# Changing a minibinder against a DUF3800 domain-containing protein

The starting design is a 63-residue minibinder that lays two helices and their connecting loop against a DUF3800 domain-containing protein from Pseudonocardiaceae. All structures and binding effects here come from computer prediction, not measurement.

Target: MTVHAFVDESRRNDTYLLAVAVIQPQDLTRLRKHLRGLLLPGQRELRFHKEKPARRRLLLASVVKFDFRVDVYRSGCRSSEEAARQKCLARATGDLLDLRMGRLVLDSRSGRDRIDQLTIQRVLADRPRRDEVAYEHWDSTSEPLLWTADLAAWCFGAGGDWARRAAPVLGAVIDVK

Starting binder: MLSEENKAWIRLLAPPNRAKTDPDASEEEIHALVMVKMAFKGLSEEEAEEAFRLVMEIRRELQ

Predicted structure:
């Protein structure tokens, strides 16, 4: 069995969050179609923090009915946000290989995708299935499945009622030292 | 019958998935959630009930 992973980040004060949406291949097309159908006229992507509260509630209610999970990796980032990201990404990549990940998709960051690629390559170097894993950077307007990670990260970070509404898709919270 | 692939999915991800294995969630709450999610996957009611039984089995093992 293979899973696909979709990665996005969030930051709250001195805490870096890496959200990893884990989705079965059989559900990808239906969920993409649903997510694109949620766009307002002229909107090219969902950015959950930019939505009004009433719309956030509507989006959550529909998306949490899908069978996927989002794991959250968190690390302190006071000294370096990039170091926190790379530690979270390294841990997440290892965990995903244990889940038999076949495809890892990250939200592209201008000028920084190579850093991610080097971290992923280092984690893969010691693994027997390294040649069976694809890792790709995509613009978020081109891959709606990244919006599921964005949505979950925002809700987890906001806490309270937002985290409760997202709970059906929130998975593990992993503190990365 | 629930496919081996879907059984593997449930086993592989169930422990971290709070909504499926939350120790504070009632059996009724878990059942409703599993039935909705399996319907999304296009599974029959019978297959969704089988998925629910597997989730409850995993939950008992975690206790």
């Amino acid at each position: 069995m293979t899973v696909h992973a979709f990665v996005d980040e969030s930051r709250r004060n001195d805490t870096y969050l890496l959200a990893v949406a884990v989705i079965q291949p059989q559900d990808l097309t239906r969920l993409r179609k649903h997510l694109r159908g949620l766009l307002l006229p002229g909107q090219r992507e969902l950015r959950f923090h930019k939505e009004k509260p009433a719309r956030r509630r509507l989006l959550l209610a529909s998306v949490v009915k899908f069978d996927f999970r989002v794991d959250v990796y968190r690390s302190g980032c006071r000294s370096s946000e990039e170091a926190a990201r790379q530690k979270c990404l390294a841990r997440a990549t290892g965990d995903l290989l244990d889940l038999r990940m076949g495809r890892l998709v990250l939200d592209s960051r201008s000028g920084r995708d190579r850093i991610d690629q080097l971290t992923i390559q280092r984690v893969l170097a010691d693994r027997p299935r390294r040649d069976e894993v694809a890792y790709e950077h995509w613009d978020s307007t081109s891959e709606p499945l990244l919006w599921t990670a964005d949505l979950a990260a925002w809700c987890f970070g906001a806490g309270g009622d937002w985290a409760r509404r997202a709970a059906p898709v929130l998975g593990a919270v992993i503190d990365v030292k | 019958m629930l496919s081996e692939e879907n059984k593997a999915w449930i086993r592989l991800l169930a422990p971290p998935n709070r909504a499926k294995t939350d120790p504070d969630a009632s059996e009724e709450e878990i059942h409703a959630l599993v039935m909705v999610k399996m319907a999304f996957k296009g599974l029959s009611e019978e297959e969704a009930e089988e998925a629910f039984r597997l989730v409850m089995e995993i939950r008992r093992e975690l206790q």

The binder's Trp9 rests on a patch including target Met1, Val3 and Val22. Its Lys37 reaches the backbone of target Phe66 and Pro168, and its Lys41 pairs with target Asp27 and Asp67. Each step changes the binder and is compared with the baseline, the best design so far.

## Step 1: p.Phe40Asn

What happens when Asn replaces Phe40 in helix 2?

Prediction: Predicted affinity increases greatly, making this the baseline. Phe40 lies against target Asp27, Arg30 and Phe66. Asn keeps the Phe66 contact and hydrogen-bonds to the target's Lys65 backbone, suggesting that a small polar group suits this charged edge.

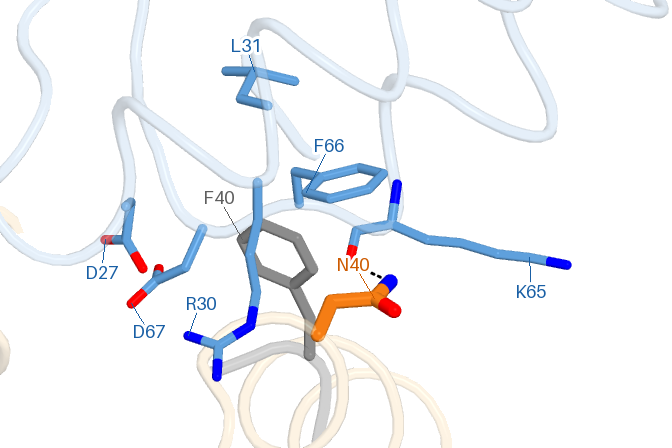
p.Phe40Asn near target Arg30, Lys65 and Phe66, with the old side chain gray, the new one orange and target residues blue. In every panel, a dashed line is a polar contact in that particular model; only those that persist from model to model count as bonds in the text.

## Step 2: p.Glu5Ala and p.Pro16Gln

How does helix 1 respond to these changes?

Prediction: The design is more likely to bind, by the model, and both changes carry forward. Ala5 only grazes target Met1, which Glu5 contacts, while Gln16, like the proline, merely brushes the target around Gly171. Binder Ala19 gains contact with target Ala167. Removing proline may relax the helix, but neither change is tested alone.

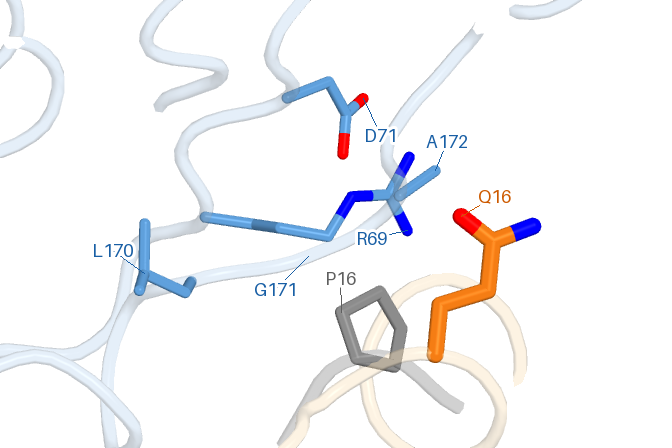
p.Pro16Gln beside target Arg69, Gly171 and Ala172.

## Step 3: p.Leu33Thr

What does a smaller, polar residue do here in helix 2?

Prediction: Predicted affinity decreases. Leu33 rests on target Pro168, whereas Thr makes no lasting contact, probably because it is too short. The binder's loop loses contacts too.

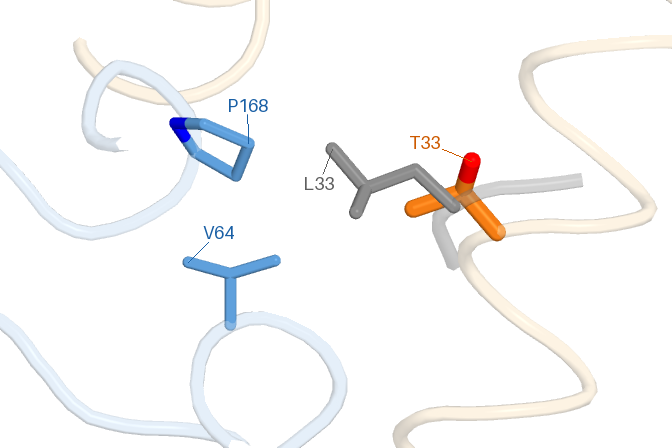
p.Leu33Thr near target Val64 and Pro168.

## Step 4: p.Leu33Tyr

And an aromatic ring at the same position?

Prediction: By the model, binding is much less likely. Tyr only skims target Pro168, and the binder's loop loses contacts with target Ala167 and Pro168. Leucine's shape seems to fit better than either substitute.

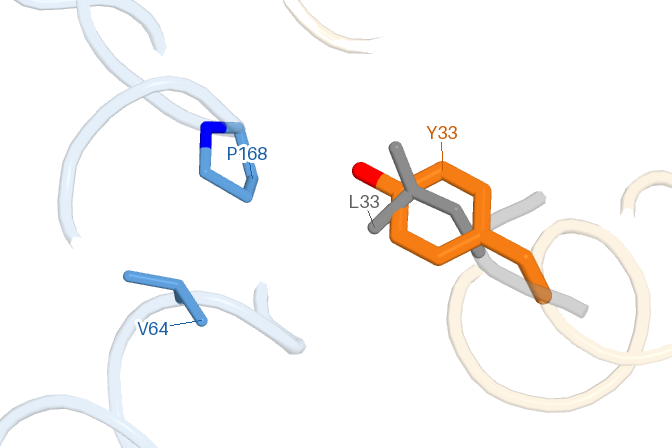
p.Leu33Tyr near target Val64 and Pro168.

## Step 5: p.Asn6Arg and p.Ala19Glu

What follows from adding charges to helix 1 and the loop?

Prediction: Predicted affinity decreases sharply. Arg6 loses asparagine's hydrogen bonds to target Gln24 and Gln26. Glu19 gives up alanine's backbone bond to target Ala167 and its fit against Pro168. Either loss could be responsible.

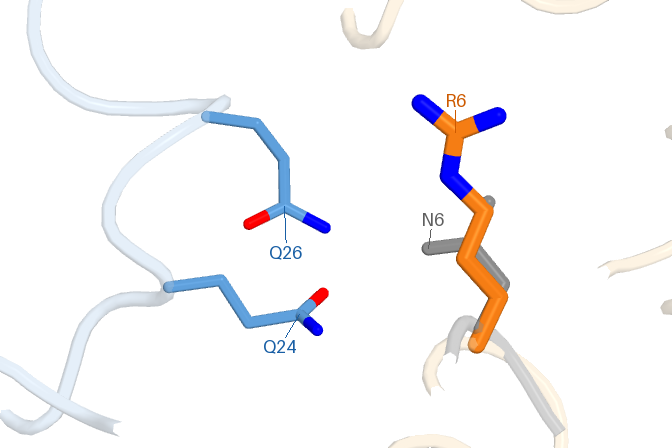
p.Asn6Arg beside target Gln24 and Gln26.

## Step 6: p.Arg18Trp and p.Asn40Arg

How do larger residues fare in the loop and helix 2?

Prediction: The model makes this design far less likely to bind. Trp18 loses arginine's hold on target Ala167 and Leu170, and Arg40 bonds to the backbone of target Ser62 instead of Lys65. The long Arg40 may shift the binder, though the pair obscures the cause.

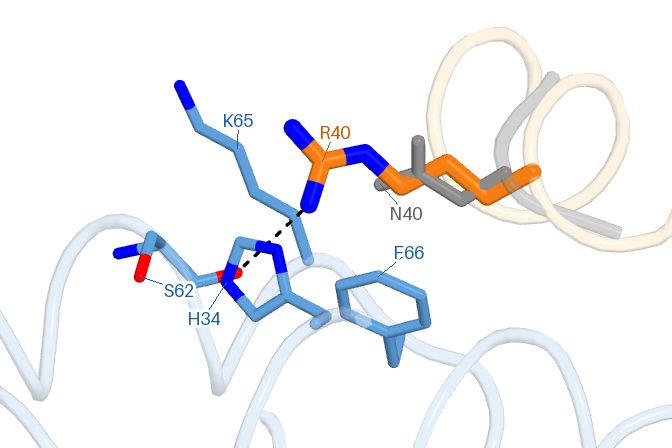
p.Asn40Arg among target Ser62, Lys65 and Phe66.

## Step 7: p.Leu13Asn and p.Lys20Tyr

What about Asn in helix 1 with Tyr in the loop?

Prediction: Predicted affinity increases, and both changes join the baseline. Asn13 keeps leucine's contact with target Arg69 but leaves Phe68, which binder Trp9 now touches, along with Asp67. Neither Lys20 nor Tyr20 holds the target steadily. Trp9 may settle better, but the credit cannot be divided.

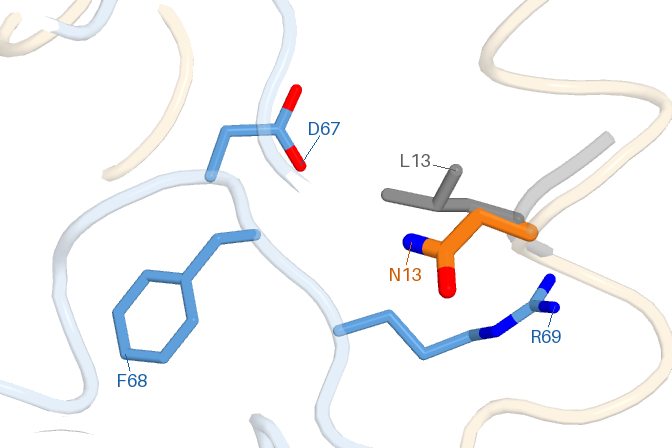
p.Leu13Asn beside target Asp67, Phe68 and Arg69.

## Step 8: p.Leu12Met

Does a more flexible hydrophobic residue matter in helix 1?

Prediction: Predicted affinity is essentially unchanged, so Leu12 stays. Met retains the contacts with target Met1 and Leu99 and the backbone bond to Arg69, against which it also rests. Either greasy side chain seems adequate.

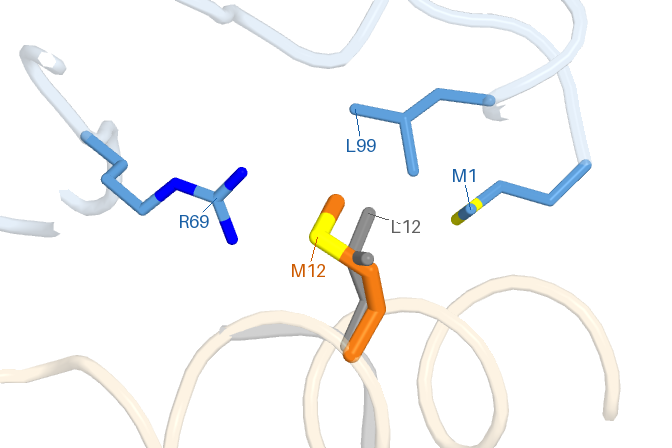
p.Leu12Met among target Met1, Arg69 and Leu99.

## Step 9: p.Arg18Pro and p.Lys41Arg

What comes of proline in the loop and arginine in helix 2?

Prediction: The design is less likely to bind, by the model. Arg41 preserves lysine's salt bridges to target Asp27 and Asp67. Pro18, lacking an amide hydrogen, loses the backbone bond to target Leu170, a plausible but unisolated cause.

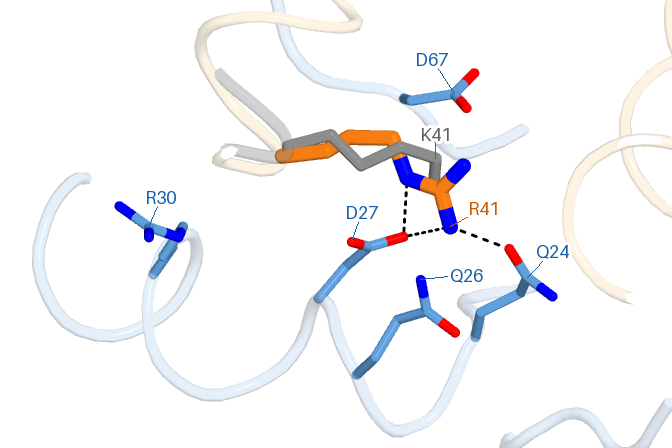
p.Lys41Arg near target Gln24, Asp27 and Asp67.

## Step 10: p.Arg18Trp and p.Asn40Ser

How does the loop tryptophan fare with serine in helix 2?

Prediction: Predicted affinity holds about level, and the baseline stands. Trp18 keeps the backbone bond to target Leu170 and spreads onto Phe156 and Val173. Ser40, like Asn, bonds to the target's Lys65 backbone. This casts suspicion on Arg40 in step 6, although the baselines differ.

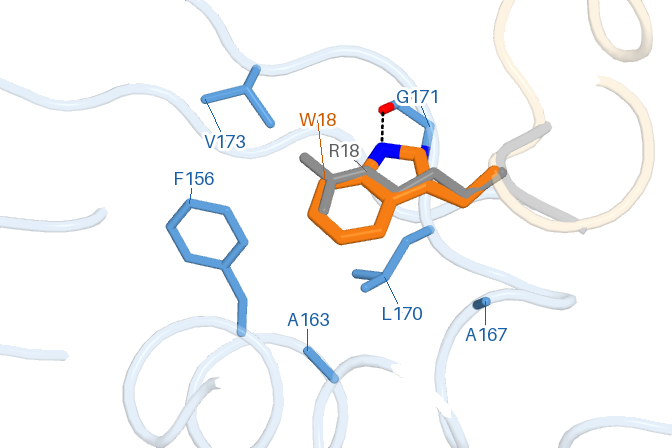
p.Arg18Trp among target Phe156, Leu170 and Val173.

## Step 11: p.Trp9Arg

What if arginine replaces the tryptophan of helix 1?

Prediction: A large decrease in affinity is predicted. Trp9 covers target Val3, Val22 and Phe68 and hydrogen-bonds to Asp67, but Arg retains only Met1 and Gln24. A charged chain is probably a poor cover for this largely hydrophobic patch.

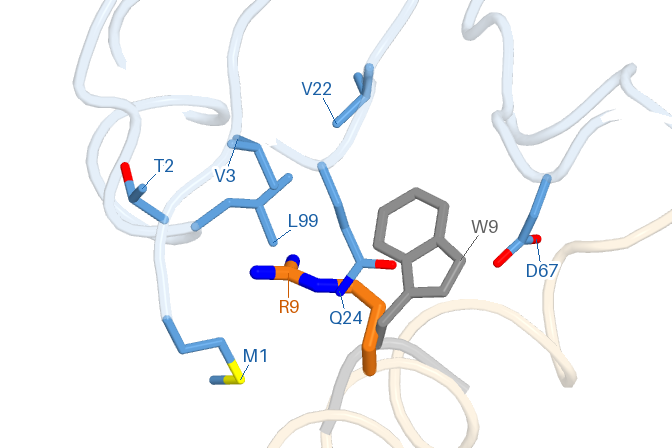
p.Trp9Arg near target Met1, Val3, Val22 and Asp67.

## Step 12: p.Gln16Ser

Does shortening this helix 1 residue matter?

Prediction: The modelled likelihood of binding is about the same, and Gln16 remains. Both residues touch target Gly171, so length seems unimportant.

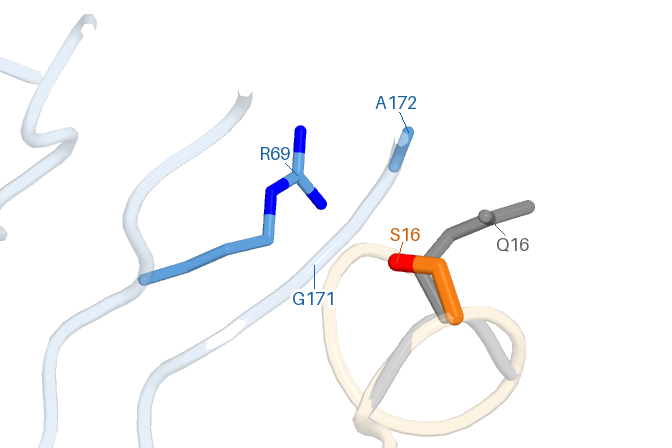
p.Gln16Ser beside target Gly171 and Ala172.

## Step 13: p.Arg18Glu and p.Lys37Leu

What happens when the loop and helix 2 each lose a positive charge?

Prediction: Binding becomes far less likely, by the model, which finds no reliable placement for the binder. Leu cannot reproduce the side-chain bonds from Lys37 to the target's Phe66 and Pro168 backbone. Glu18, replacing a residue that lies on target Ala167 and Leu170, may also contribute.

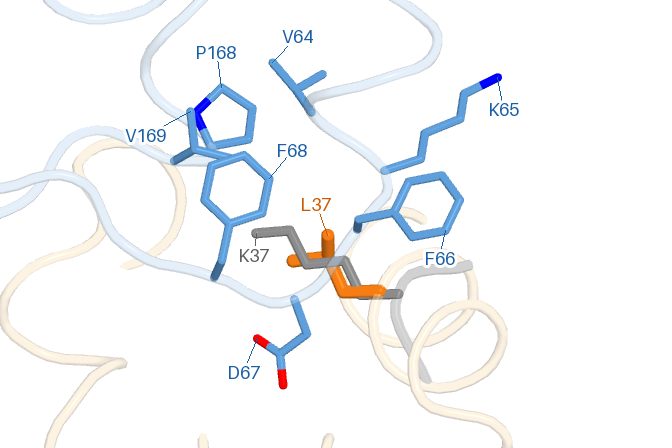
p.Lys37Leu near target Phe66, Asp67 and Pro168, overlaid on the baseline's pose.

## Step 14: p.Met38Phe and p.Lys41His

How does helix 2 take these ring-bearing residues?

Prediction: Predicted affinity decreases. Phe38 touches target Asp67 as Met does. His41 hydrogen-bonds to target Gln26 and Asp27 but lacks lysine's salt bridges, perhaps the costlier change, since histidine is mostly neutral.

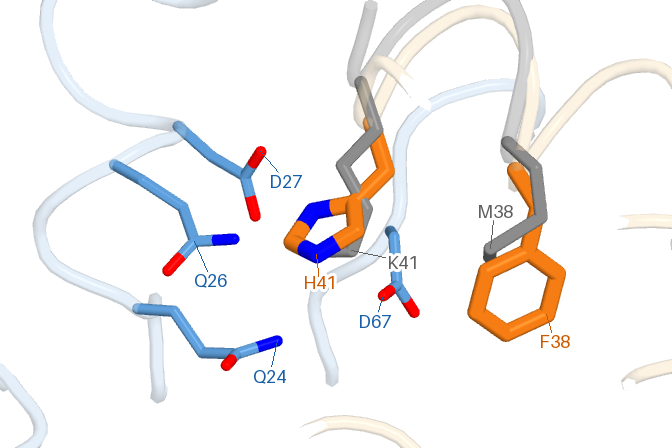
p.Met38Phe and p.Lys41His near target Gln26, Asp27 and Asp67.

## Step 15: p.Lys37Thr and p.Lys41Glu

What results from replacing these helix 2 lysines together?

Prediction: Predicted affinity decreases steeply, and the binder's position is too uncertain to read contacts. Thr37 is probably too short to reach the backbone that lysine binds, while Glu41 would face the like charges of target Asp27 and Asp67.

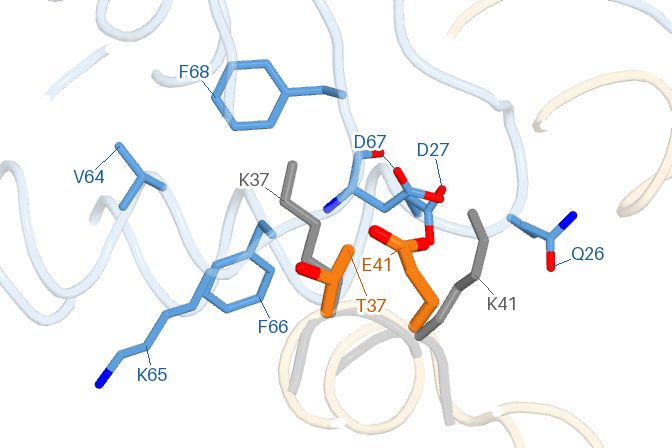
p.Lys37Thr and p.Lys41Glu near target Asp27, Phe66 and Asp67, overlaid on the baseline's pose.

## Step 16: p.Asn17Lys

What does lysine do at this loop position?

Prediction: By the model, the design is less likely to bind. Lys17 trades asparagine's bond to the target's Pro168 backbone for a salt bridge with Asp67, and binder Leu12 loses its bond to target Arg69. The new charge pair apparently does not compensate.

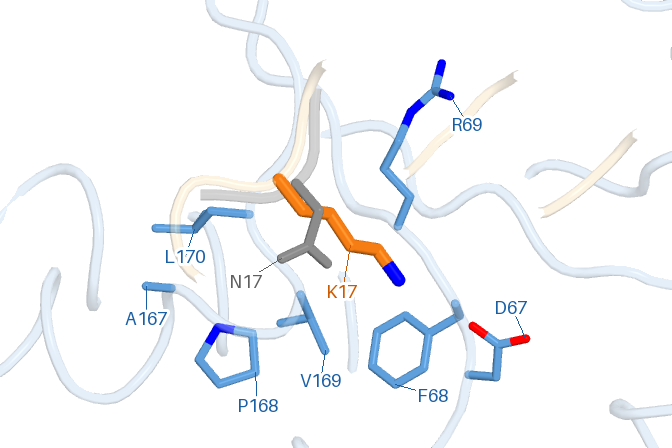
p.Asn17Lys near target Asp67 and Pro168.

## Step 17: p.Lys37Arg

Does the type of positive residue matter here in helix 2?

Prediction: Predicted affinity barely moves, so Lys37 stays. Arg keeps lysine's bonds, adds others to the target's Val64 and Phe68 backbone, and pairs with Asp67. The binder's loop loses backbone bonds to target Ala167 and Leu170, possibly cancelling the gain.

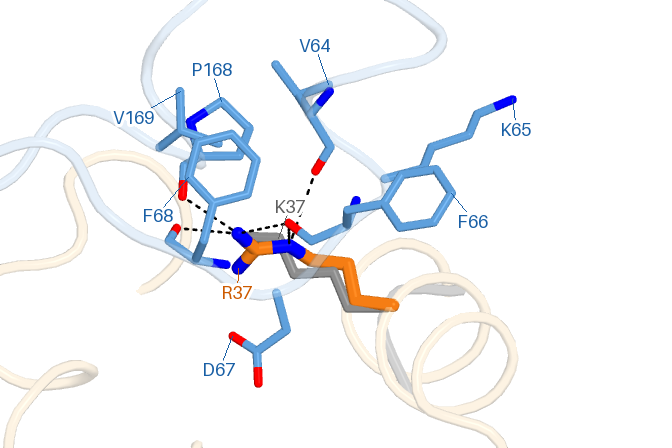
p.Lys37Arg among target Val64, Phe66, Asp67 and Pro168.

## The final design

The best design, from step 7, carries p.Glu5Ala, p.Leu13Asn, p.Pro16Gln, p.Lys20Tyr and p.Phe40Asn. Its interface is confidently modelled, and its predicted affinity is far above the starting design's.

Final binder: MLSEANKAWIRLNAPQNRAYTDPDASEEEIHALVMVKMANKGLSEEEAEEAFRLVMEIRRELQ

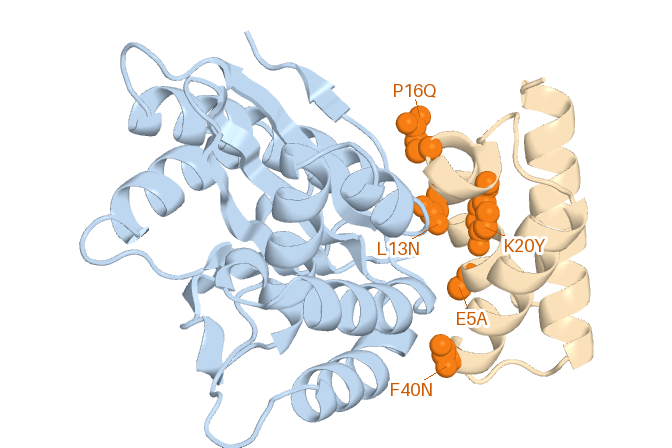
The final complex, with the target pale blue, the binder pale orange and side chains that differ from the start as orange spheres.

## What this target wants

In helix 1, the predictions favor Trp9 over the target's Val3 and Val22, with Leu or Met at binder position 12. In helix 2, they favor Leu33 against target Pro168, Lys or Arg at 37 reaching backbone carbonyls, a small polar residue at 40, and Lys41 between target Asp27 and Asp67. The binder's loop, with Asn17, Arg18 and Ala19, fares well when bonded to the target backbone from Ala167 to Leu170.

The predictions argue against Arg9, Lys17, Thr or Tyr at 33, and Phe40. Less certainly, since the evidence comes from paired changes, they disfavor Arg40, Pro18, Glu19 and removing the positive charge at 37 or 41. Extra contacts alone do not ensure higher predicted affinity.